# A five-helix minibinder against FlaR from Staphylococcus gallinarum

The target is the putative DNA topology modulation protein FlaR from *Staphylococcus gallinarum*; the sequence used may be one domain of it. The binder is an 83-residue helical minibinder. Substitutions are tried on the best design so far, called the reference. Every structure here, and every rise, fall or tie in binding, is a computed estimate, not a measurement.

Target sequence: MDINNIGKRIIIIGSPGSGKTFLSKKLNKKFKYPLYHLDDIYWKEDWVSIPDNVFQSKILDILKKDEFIIDGNYGDSIYLRAEKADTIIIMKTPLYLCLFRILKRTIQNKLYNGKHLPKKIRIANKFKKQKSNENTFLFLIYTIKYNVFYKGKILANLVSDHSEKIIQIKR

Starting design: EDDDDEASSPKALRLALAIMAKFMEMGNREKIDRRLDVLEEAIKDPNLPNYRFLKSMYELFKMFRDGGGSPDERLEAFARIVQ

Predicted complex (target, then binder):
Amino acid sequence: MDINNIGKRIIIIGSPGSGKTFLSKKLNKKFKYPLYHLDDIYWKEDWVSIPDNVFQSKILDILKKDEFIIDGNYGDSIYLRAEKADTIIIMKTPLYLCLFRILKRTIQNKLYNGKHLPKKIRIANKFKKQKSNENTFLFLIYTIKYNVFYKGKILANLVSDHSEKIIQIKR
Amino acid sequence: EDDDDEASSPKALRLALAIMAKFMEMGNREKIDRRLDVLEEAIKDPNLPNYRFLKSMYELFKMFRDGGGSPDERLEAFARIVQ
């Protein structure tokens, strides 16, 4: 799909480590549509989450808007989000590359040890409300959860129901 | 498998568990102990929205800290978190 035809309501689905957050920020900068990272909504401190019904309500509020970019998987609402979106972007990144990027990010963070990372090396922090030194475990868990248990069913259902809205990006 | 899609579930789970074990070995023991303290305090409240997730994380991290659990027990504990 050509970027001029992407519409105003965009969702981005993909593994942690797939570049999903980077793409979402790039689209936000280009089009100025409001950007919503679902991880910023879902997580409180220390790996505690908000209640599921509160999370769902916040997502429904976003979906009422005329313009949005939603970055996040969170399977309970993915099909409703797909229904409301003009475009569904699916990041197709192999599991082992996602794992490599998680390891690379962790090593780079350790080498910089509390220093600000250079802008062009910066990797989006999916779990901003957690300490960065603890994010590796959440990234690993959610990478496995998505790639091993959820991806096949999610993609089959999205392609079945919304194939004309889908852009797949392999990276 | 370029397509990475699918090494079998057990293989992917074993790889992820091995990576987690490596991170615990790499001198993150103080951080693991602190994380366990935080988890232990959190799971005193069974009404937290994601209590089951937090409790499962606590159990897995405790196995790693204490050197407990067979490989199969650790794999099963990790599977409960990711499924």

In the starting model, helix 2 of the binder does much of the work. Its L15 and I19 pack on target L99, while M20, F23 and M24 gather around target F137. Helices 3 and 4, with the loop between them, cover the target's W43–P51 loop: R35, L39, L54, M57 and F61 all meet W47, and N50 hydrogen-bonds to the backbone of W47 and S49. Helix 5 and the C-terminal tail close over target I141, I144 and F149. Near the N-terminus, D2 and D4 form salt bridges with target K170 and K151.

## 1. E1→I and I81→E

E1, at the binder's N-terminus, has no steady contact with the target. I81, in helix 5, packs on target I141.

This mutant is predicted to destabilize the complex severely, and the model no longer settles on a dependable bound arrangement. New contacts therefore cannot be read. A likely contributor is E81, which would put a negative charge where a greasy side chain met I141, though E1→I came along with it.

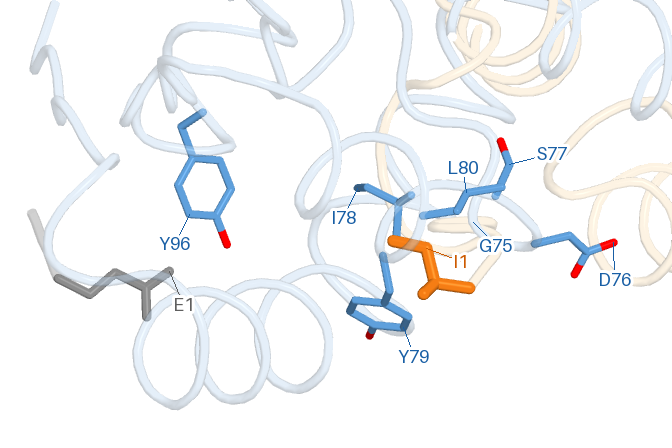
Close-up of E1→I near target Y79, L80 and Y96, with the mutant laid onto the earlier design's pose; the old side chain is gray, the new one orange and the target's residues blue. Throughout, dashed lines are the polar contacts of just the one model drawn; a bond that most other predictions lack is treated as absent in the text.

## 2. R35→N and L39→V

Both residues sit in helix 3. R35 packs on target W47 and E134 and forms a salt bridge with E134; L39 packs on W47.

Predicted affinity falls sharply, again without a trustworthy pose. Asparagine has no charge to offer E134, and valine is smaller than leucine beside W47. Either loss could matter, and the pair does not separate them.

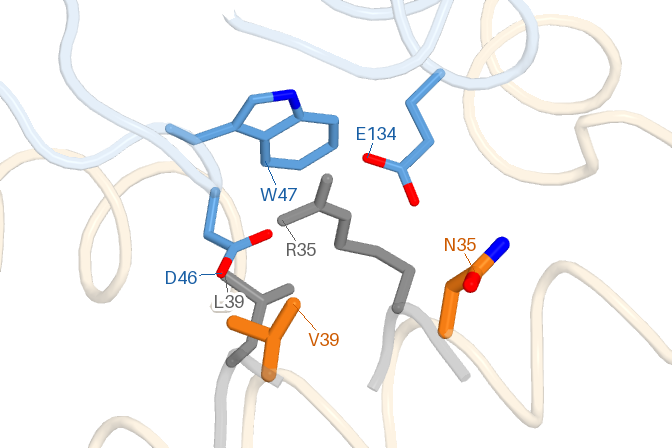
Close-up of R35→N and L39→V near target D46, W47 and E134, with the mutant laid onto the earlier design's pose.

## 3. M20→F and S56→D

M20, in helix 2, packs on target F137 and L140. S56, in helix 4, has no steady target contact.

The calculation favors this mutant by a plain margin, so F20 and D56 carry forward into the reference. F20 keeps both of M20's partners, and D56 still touches nothing steadily. Nearby, F23 adds I102 and L140, and M26 adds T106, while A16 loses L140. An aromatic ring probably suits this hydrophobic patch, though a contribution from D56 cannot be excluded.

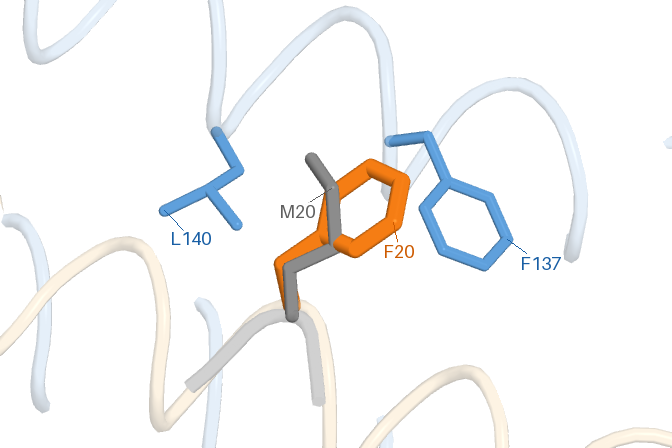
Close-up of M20→F beside target F137 and L140.

## 4. M26→R and L39→I

In the reference, M26 of helix 2 packs on target T106, I107 and K110, and its backbone hydrogen-bonds to K110. L39 packs on W47.

The result is a predicted loss. R26 makes no steady contact, whereas I39 stays on W47. F20 and F23 also let go of L140, and F23 of I102, although A16 regains L140. Arginine's positive charge is probably unwelcome so close to K110, which is positive too.

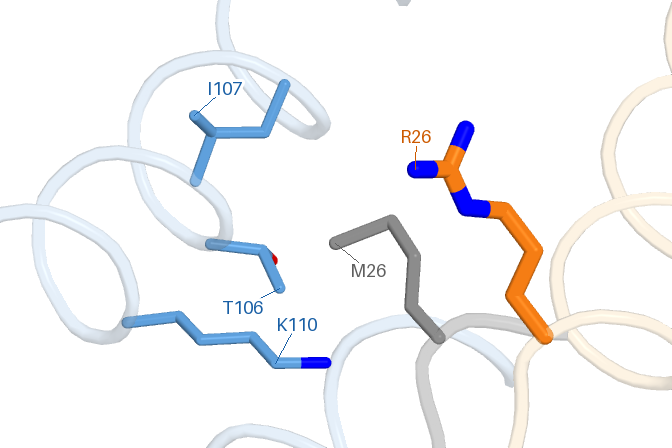
Close-up of M26→R near target T106, I107 and K110.

## 5. F23→Q and M24→F

F23 packs on target I102, L103, T106, T136, F137 and L140. Its helix 2 neighbor M24 packs on F137.

Together these substitutions are predicted to improve binding clearly, and the reference now also carries Q23 and F24. Q23 gives up I102 and L103 but keeps the other four partners, and its side chain gains a hydrogen bond to the backbone of T136. F24 only grazes F137. Elsewhere, the backbone of I81 gains a hydrogen bond to K145, and M26 loses T106. Glutamine's mix of polarity and reach may suit a site that is part threonine, part hydrophobic, but the pair was not split.

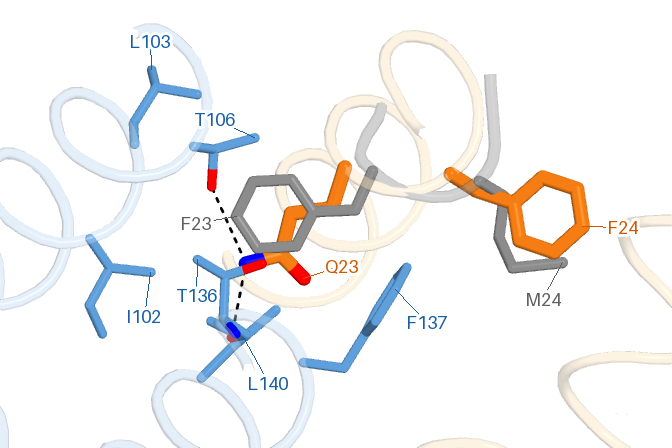
Close-up of F23→Q and M24→F near target T106, T136, F137 and L140.

## 6. D2→W and R35→W

D2, in helix 1, has no steady contact in the present reference. R35 packs on target W47.

The mutant is strongly disfavored by the calculation, and the bound pose is lost. Tryptophan is aromatic like W47, but it lacks arginine's positive charge, as asparagine did at this position. That shared loss may be what hurts, although D2→W is a second suspect.

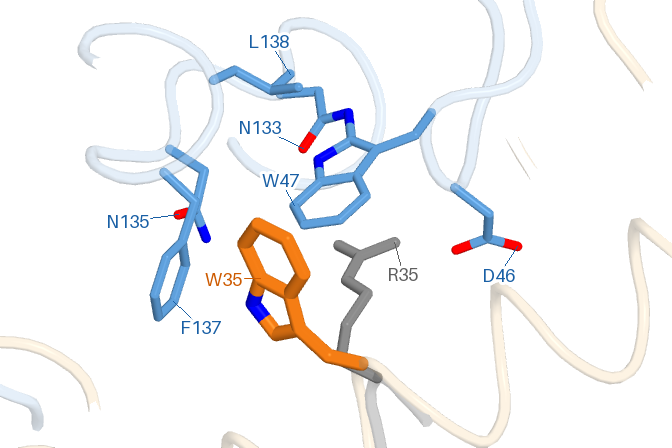
Close-up of R35→W near target D46, W47 and F137, with the mutant laid onto the earlier design's pose.

## 7. S9→G and F24→L

S9, early in helix 2, brushes target V148 and F149. F24 has its marginal contact with F137.

Predicted affinity is essentially unchanged, and the reference stays as it was. G9 still brushes V148, and L24 now packs properly on F137. Leucine and phenylalanine are both hydrophobic, which may be all this edge position asks for.

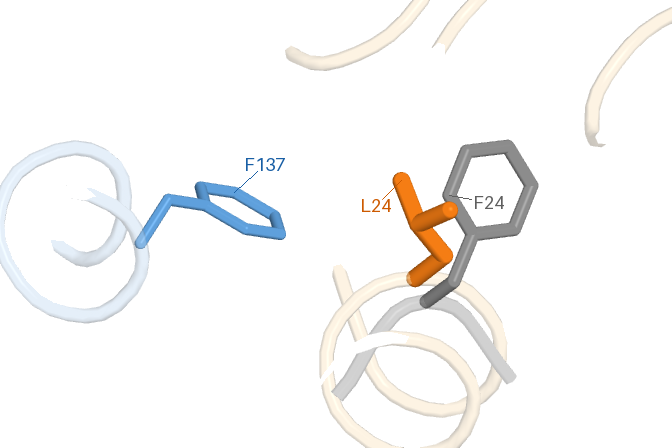
Close-up of F24→L beside target F137.

## 8. V82→M and Q83→D

V82, near the end of helix 5, packs on target I141, I144 and F149. Q83, in the tail, packs on F149, and its backbone hydrogen-bonds to Y150.

This pair is predicted to impair binding. M82 holds all three of V82's partners, but D83 has no steady contact at all. M26 picks up T106, and F53 loses W43. The likelier culprit is D83, a shorter, charged side chain poorly suited to packing on F149.

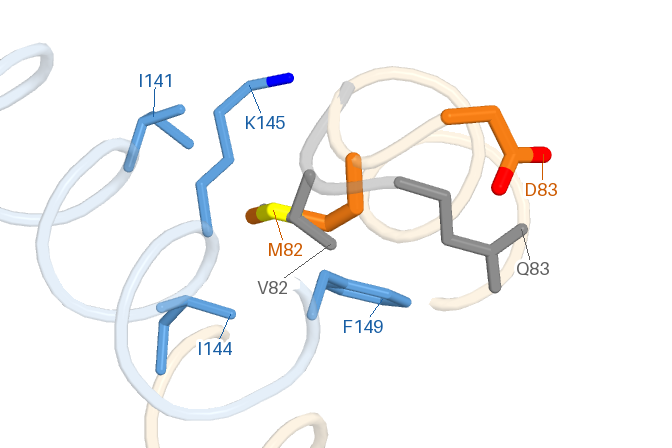
Close-up of V82→M and Q83→D near target I141, I144, K145 and F149.

## 9. F24→V and F61→Y

F24 grazes target F137. F61, in helix 4, packs on both W47 and F137.

A large predicted loss follows. V24 touches F137 as lightly as F24 did, while Y61 loses both aromatic partners; F78 gains I144. Tyrosine's added hydroxyl is probably a poor match for this hydrophobic spot.

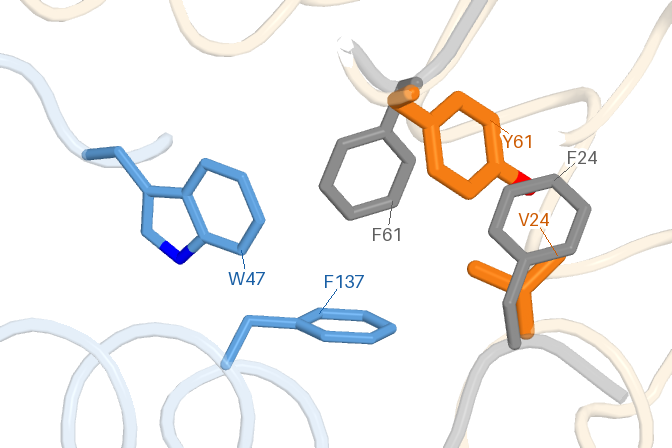
Close-up of F61→Y and F24→V near target W47 and F137.

## 10. E6→D and A7→R

Both lie in helix 1. E6 packs on target Y96; A7 touches nothing steadily.

The calculation barely distinguishes this mutant from the reference, which is kept. D6, one carbon shorter, no longer reaches Y96, and R7 finds no partner. D4, however, forms a salt bridge with K151, which may offset the lost packing.

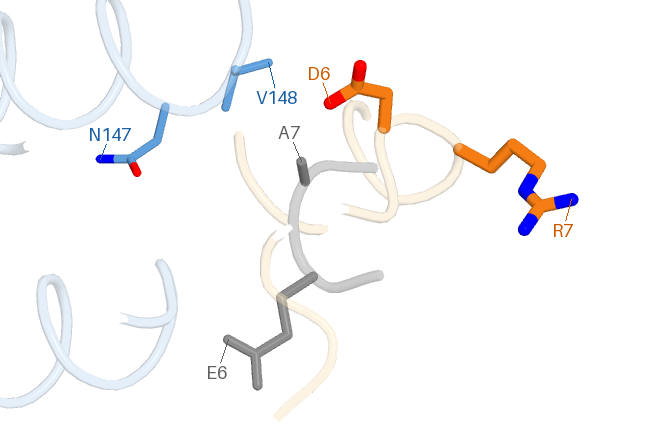
Close-up of A7→R and E6→D near target N147 and V148, with the old binder laid onto the new pose.

## 11. D3→E and M57→K

D3, in helix 1, lightly touches target K92 and K151. M57, in helix 4, packs on W47 and I141.

The complex is predicted to be heavily destabilized. E3 has no steady contact. K57 forms a salt bridge with E134 and packs on F137, but abandons W47 and I141. L13 loses F149, F20 loses L140, and Q23 loses its hydrogen bond to T136; I19 gains L103 and F78 gains L140. The new salt bridge apparently does not repay the hydrophobic packing given up.

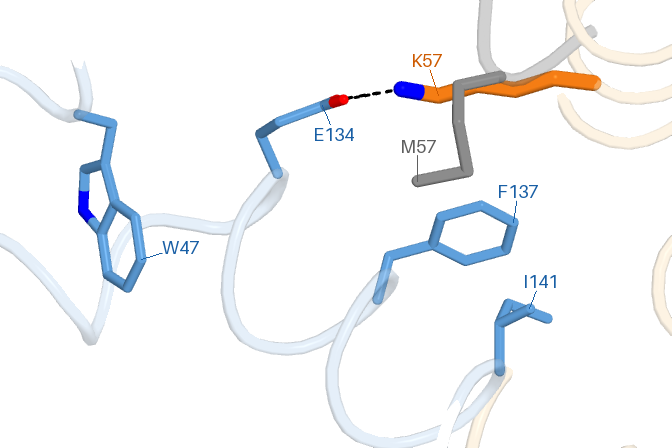
Close-up of M57→K near target W47, E134, F137 and I141.

## 12. N50→Q and L54→I

N50, in the loop between helices 3 and 4, uses its side chain to hydrogen-bond to the backbone of target W47 and S49, and packs on V48 and S49. L54 packs on W47.

Predicted affinity falls. Q50 trades all of that for a hydrogen bond to Y42, and I54 only skims W47. P49 loses S49 and I50, and F53 loses W43, while R35 gains a salt bridge with D46. Glutamine's extra length may disrupt a closely matched loop contact, with L54→I possibly adding to the damage.

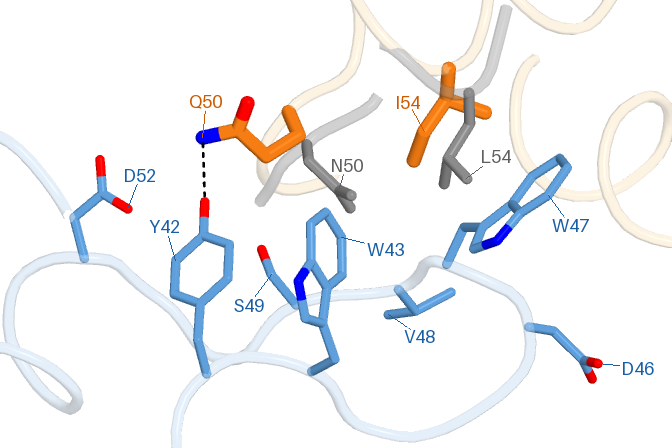
Close-up of N50→Q and L54→I near target Y42, W47, V48 and S49.

## 13. M57→I and I81→F

M57 packs on target W47 and I141. I81 packs on I141, and its backbone hydrogen-bonds to K145.

The pair is disfavored by the calculation. I57 keeps W47 but drops I141; F81 preserves everything I81 had. F24 now packs on F137, and F53 on Y142. Isoleucine's shorter side chain may explain the missing contact, though F81 could carry a cost the contacts do not show.

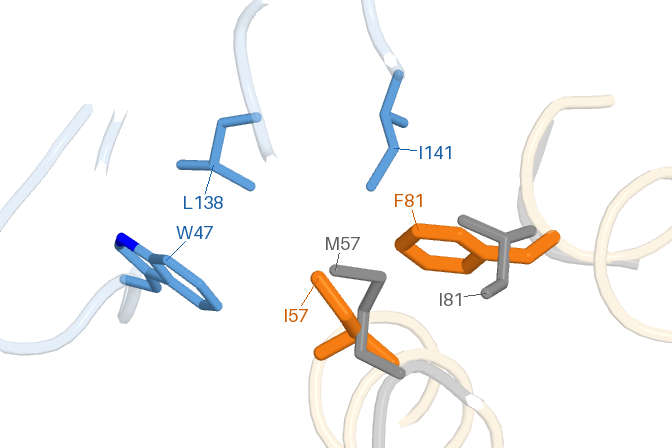
Close-up of M57→I and I81→F near target W47, L138 and I141.

## 14. E1→Q and V82→I

E1 brushes target K92 in this reference, and V82 packs on I141, I144 and F149.

Here too the calculation reports a loss. I82 retains all three partners, Q1 has no steady contact, and L13 loses F149. Removing E1's negative charge near K92 may contribute, but these contacts do not settle the matter.

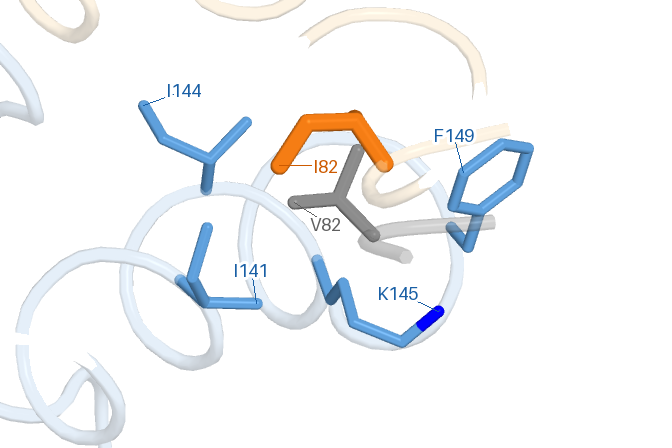
Close-up of V82→I near target I141, I144, K145 and F149.

## 15. D3→E and V38→K

D3 lightly touches target K92 and K151. V38, in helix 3, packs on D46.

Binding is predicted to weaken. E3 loses its light contacts, while K38 gains a salt bridge with D46, as does R35. M26 also gains T106, and I32 gains F137. Against this, P49 loses S49, I50 and P51. The added charge pairing seems not to compensate for that lost loop packing.

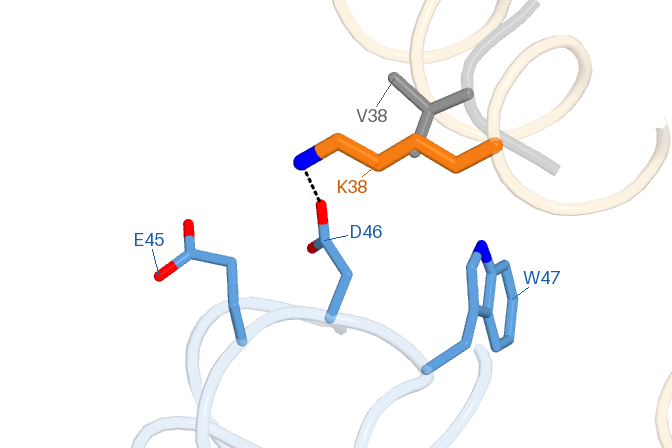
Close-up of V38→K near target E45, D46 and W47.

## 16. L13→M and I81→F

L13, in helix 2, packs on target F149. I81 packs on I141, with its backbone hydrogen bond to K145.

The predicted loss is large. Yet M13 keeps F149 and adds I144, and F81 holds both of I81's interactions. F24 gains F137 and F53 gains Y142; M57 loses I141. The contacts do not account for a drop of this size.

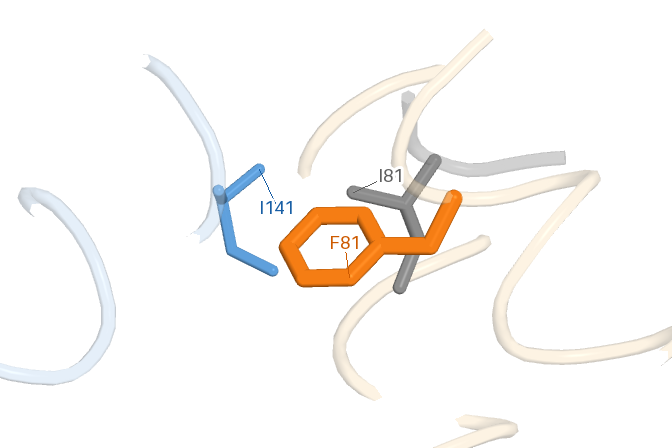
Close-up of I81→F beside target I141.

## 17. F24→L and L48→S

F24 grazes target F137. L48, in the loop before helix 4, packs on V48 of the target.

This mutant is predicted to bind less well than the reference. L24 packs on F137, but S48 has no steady contact. Since F24→L was nearly neutral alongside S9→G, suspicion falls on L48→S, where a small polar side chain replaces a hydrophobic one.

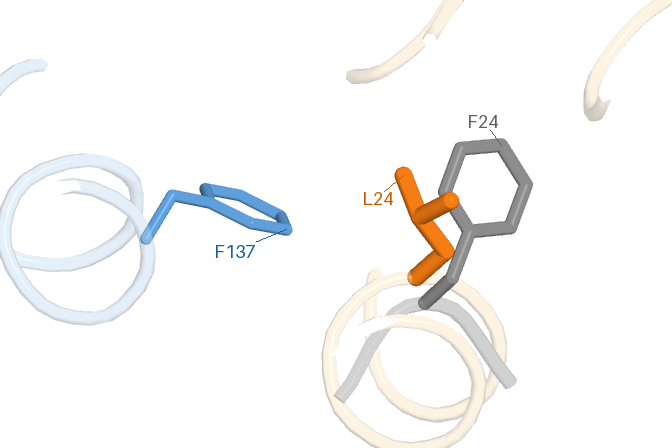
Close-up of F24→L beside target F137.

## 18. S9→V and R35→M

S9 brushes target V148 and F149, and R35 packs on W47.

The calculation predicts a severe loss, with no reliable pose to examine. Methionine is long and flexible but uncharged, so the lost positive charge at position 35 is again a plausible cause. S9→V remains unseparated from it.

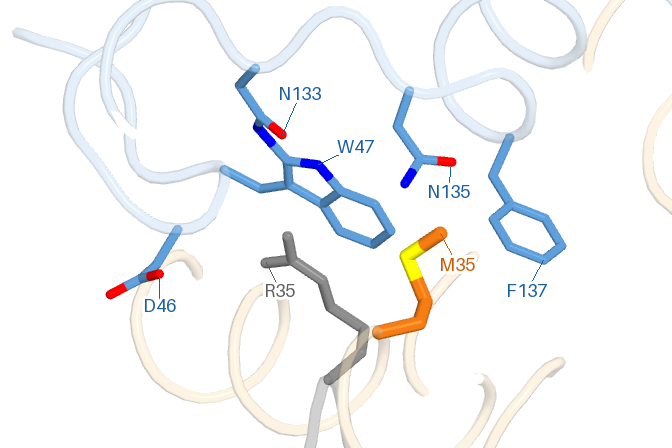
Close-up of R35→M near target D46, W47 and F137, with the mutant laid onto the earlier design's pose.

## The final design

The best design is the mutant from section 5, carrying M20→F, S56→D, F23→Q and M24→F. It is predicted to bind far better than the starting design, and its modelled interface is confident.

Final design: EDDDDEASSPKALRLALAIFAKQFEMGNREKIDRRLDVLEEAIKDPNLPNYRFLKDMYELFKMFRDGGGSPDERLEAFARIVQ

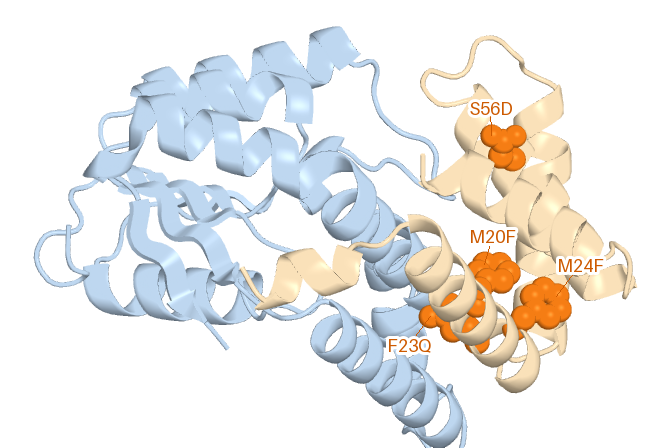
The whole final complex, with the target pale blue, the binder pale orange and the side chains that differ from the start shown as orange spheres.

## What this target wants from a binder

The predictions favor a hydrophobic core around target W47, F137, L140 and I141. Binder F20, M57 and F61 serve it well: an aromatic ring at 20, methionine at 57 rather than lysine or isoleucine, and phenylalanine rather than tyrosine at 61. These preferences come from paired substitutions, so each keeps some doubt.

Polar groups seem useful where they find a definite partner. Q23 joins packing to a hydrogen bond with the T136 backbone, and N50 does the same at W47 and S49. Next to N50, L48 should probably stay hydrophobic to pack on target V48.

Keep arginine at 35: asparagine, tryptophan and methionine all coincide with a lost pose, though never alone. Keep M26 uncharged near K110. At the C-terminal end, Q83 looks better than aspartate against F149, and I81 better than glutamate against I141. Position 24 appears tolerant of phenylalanine or leucine.

Above all, avoid buying a salt bridge with hydrophobic packing. K57 and K38 both gain one, and both mutants are predicted to bind less well.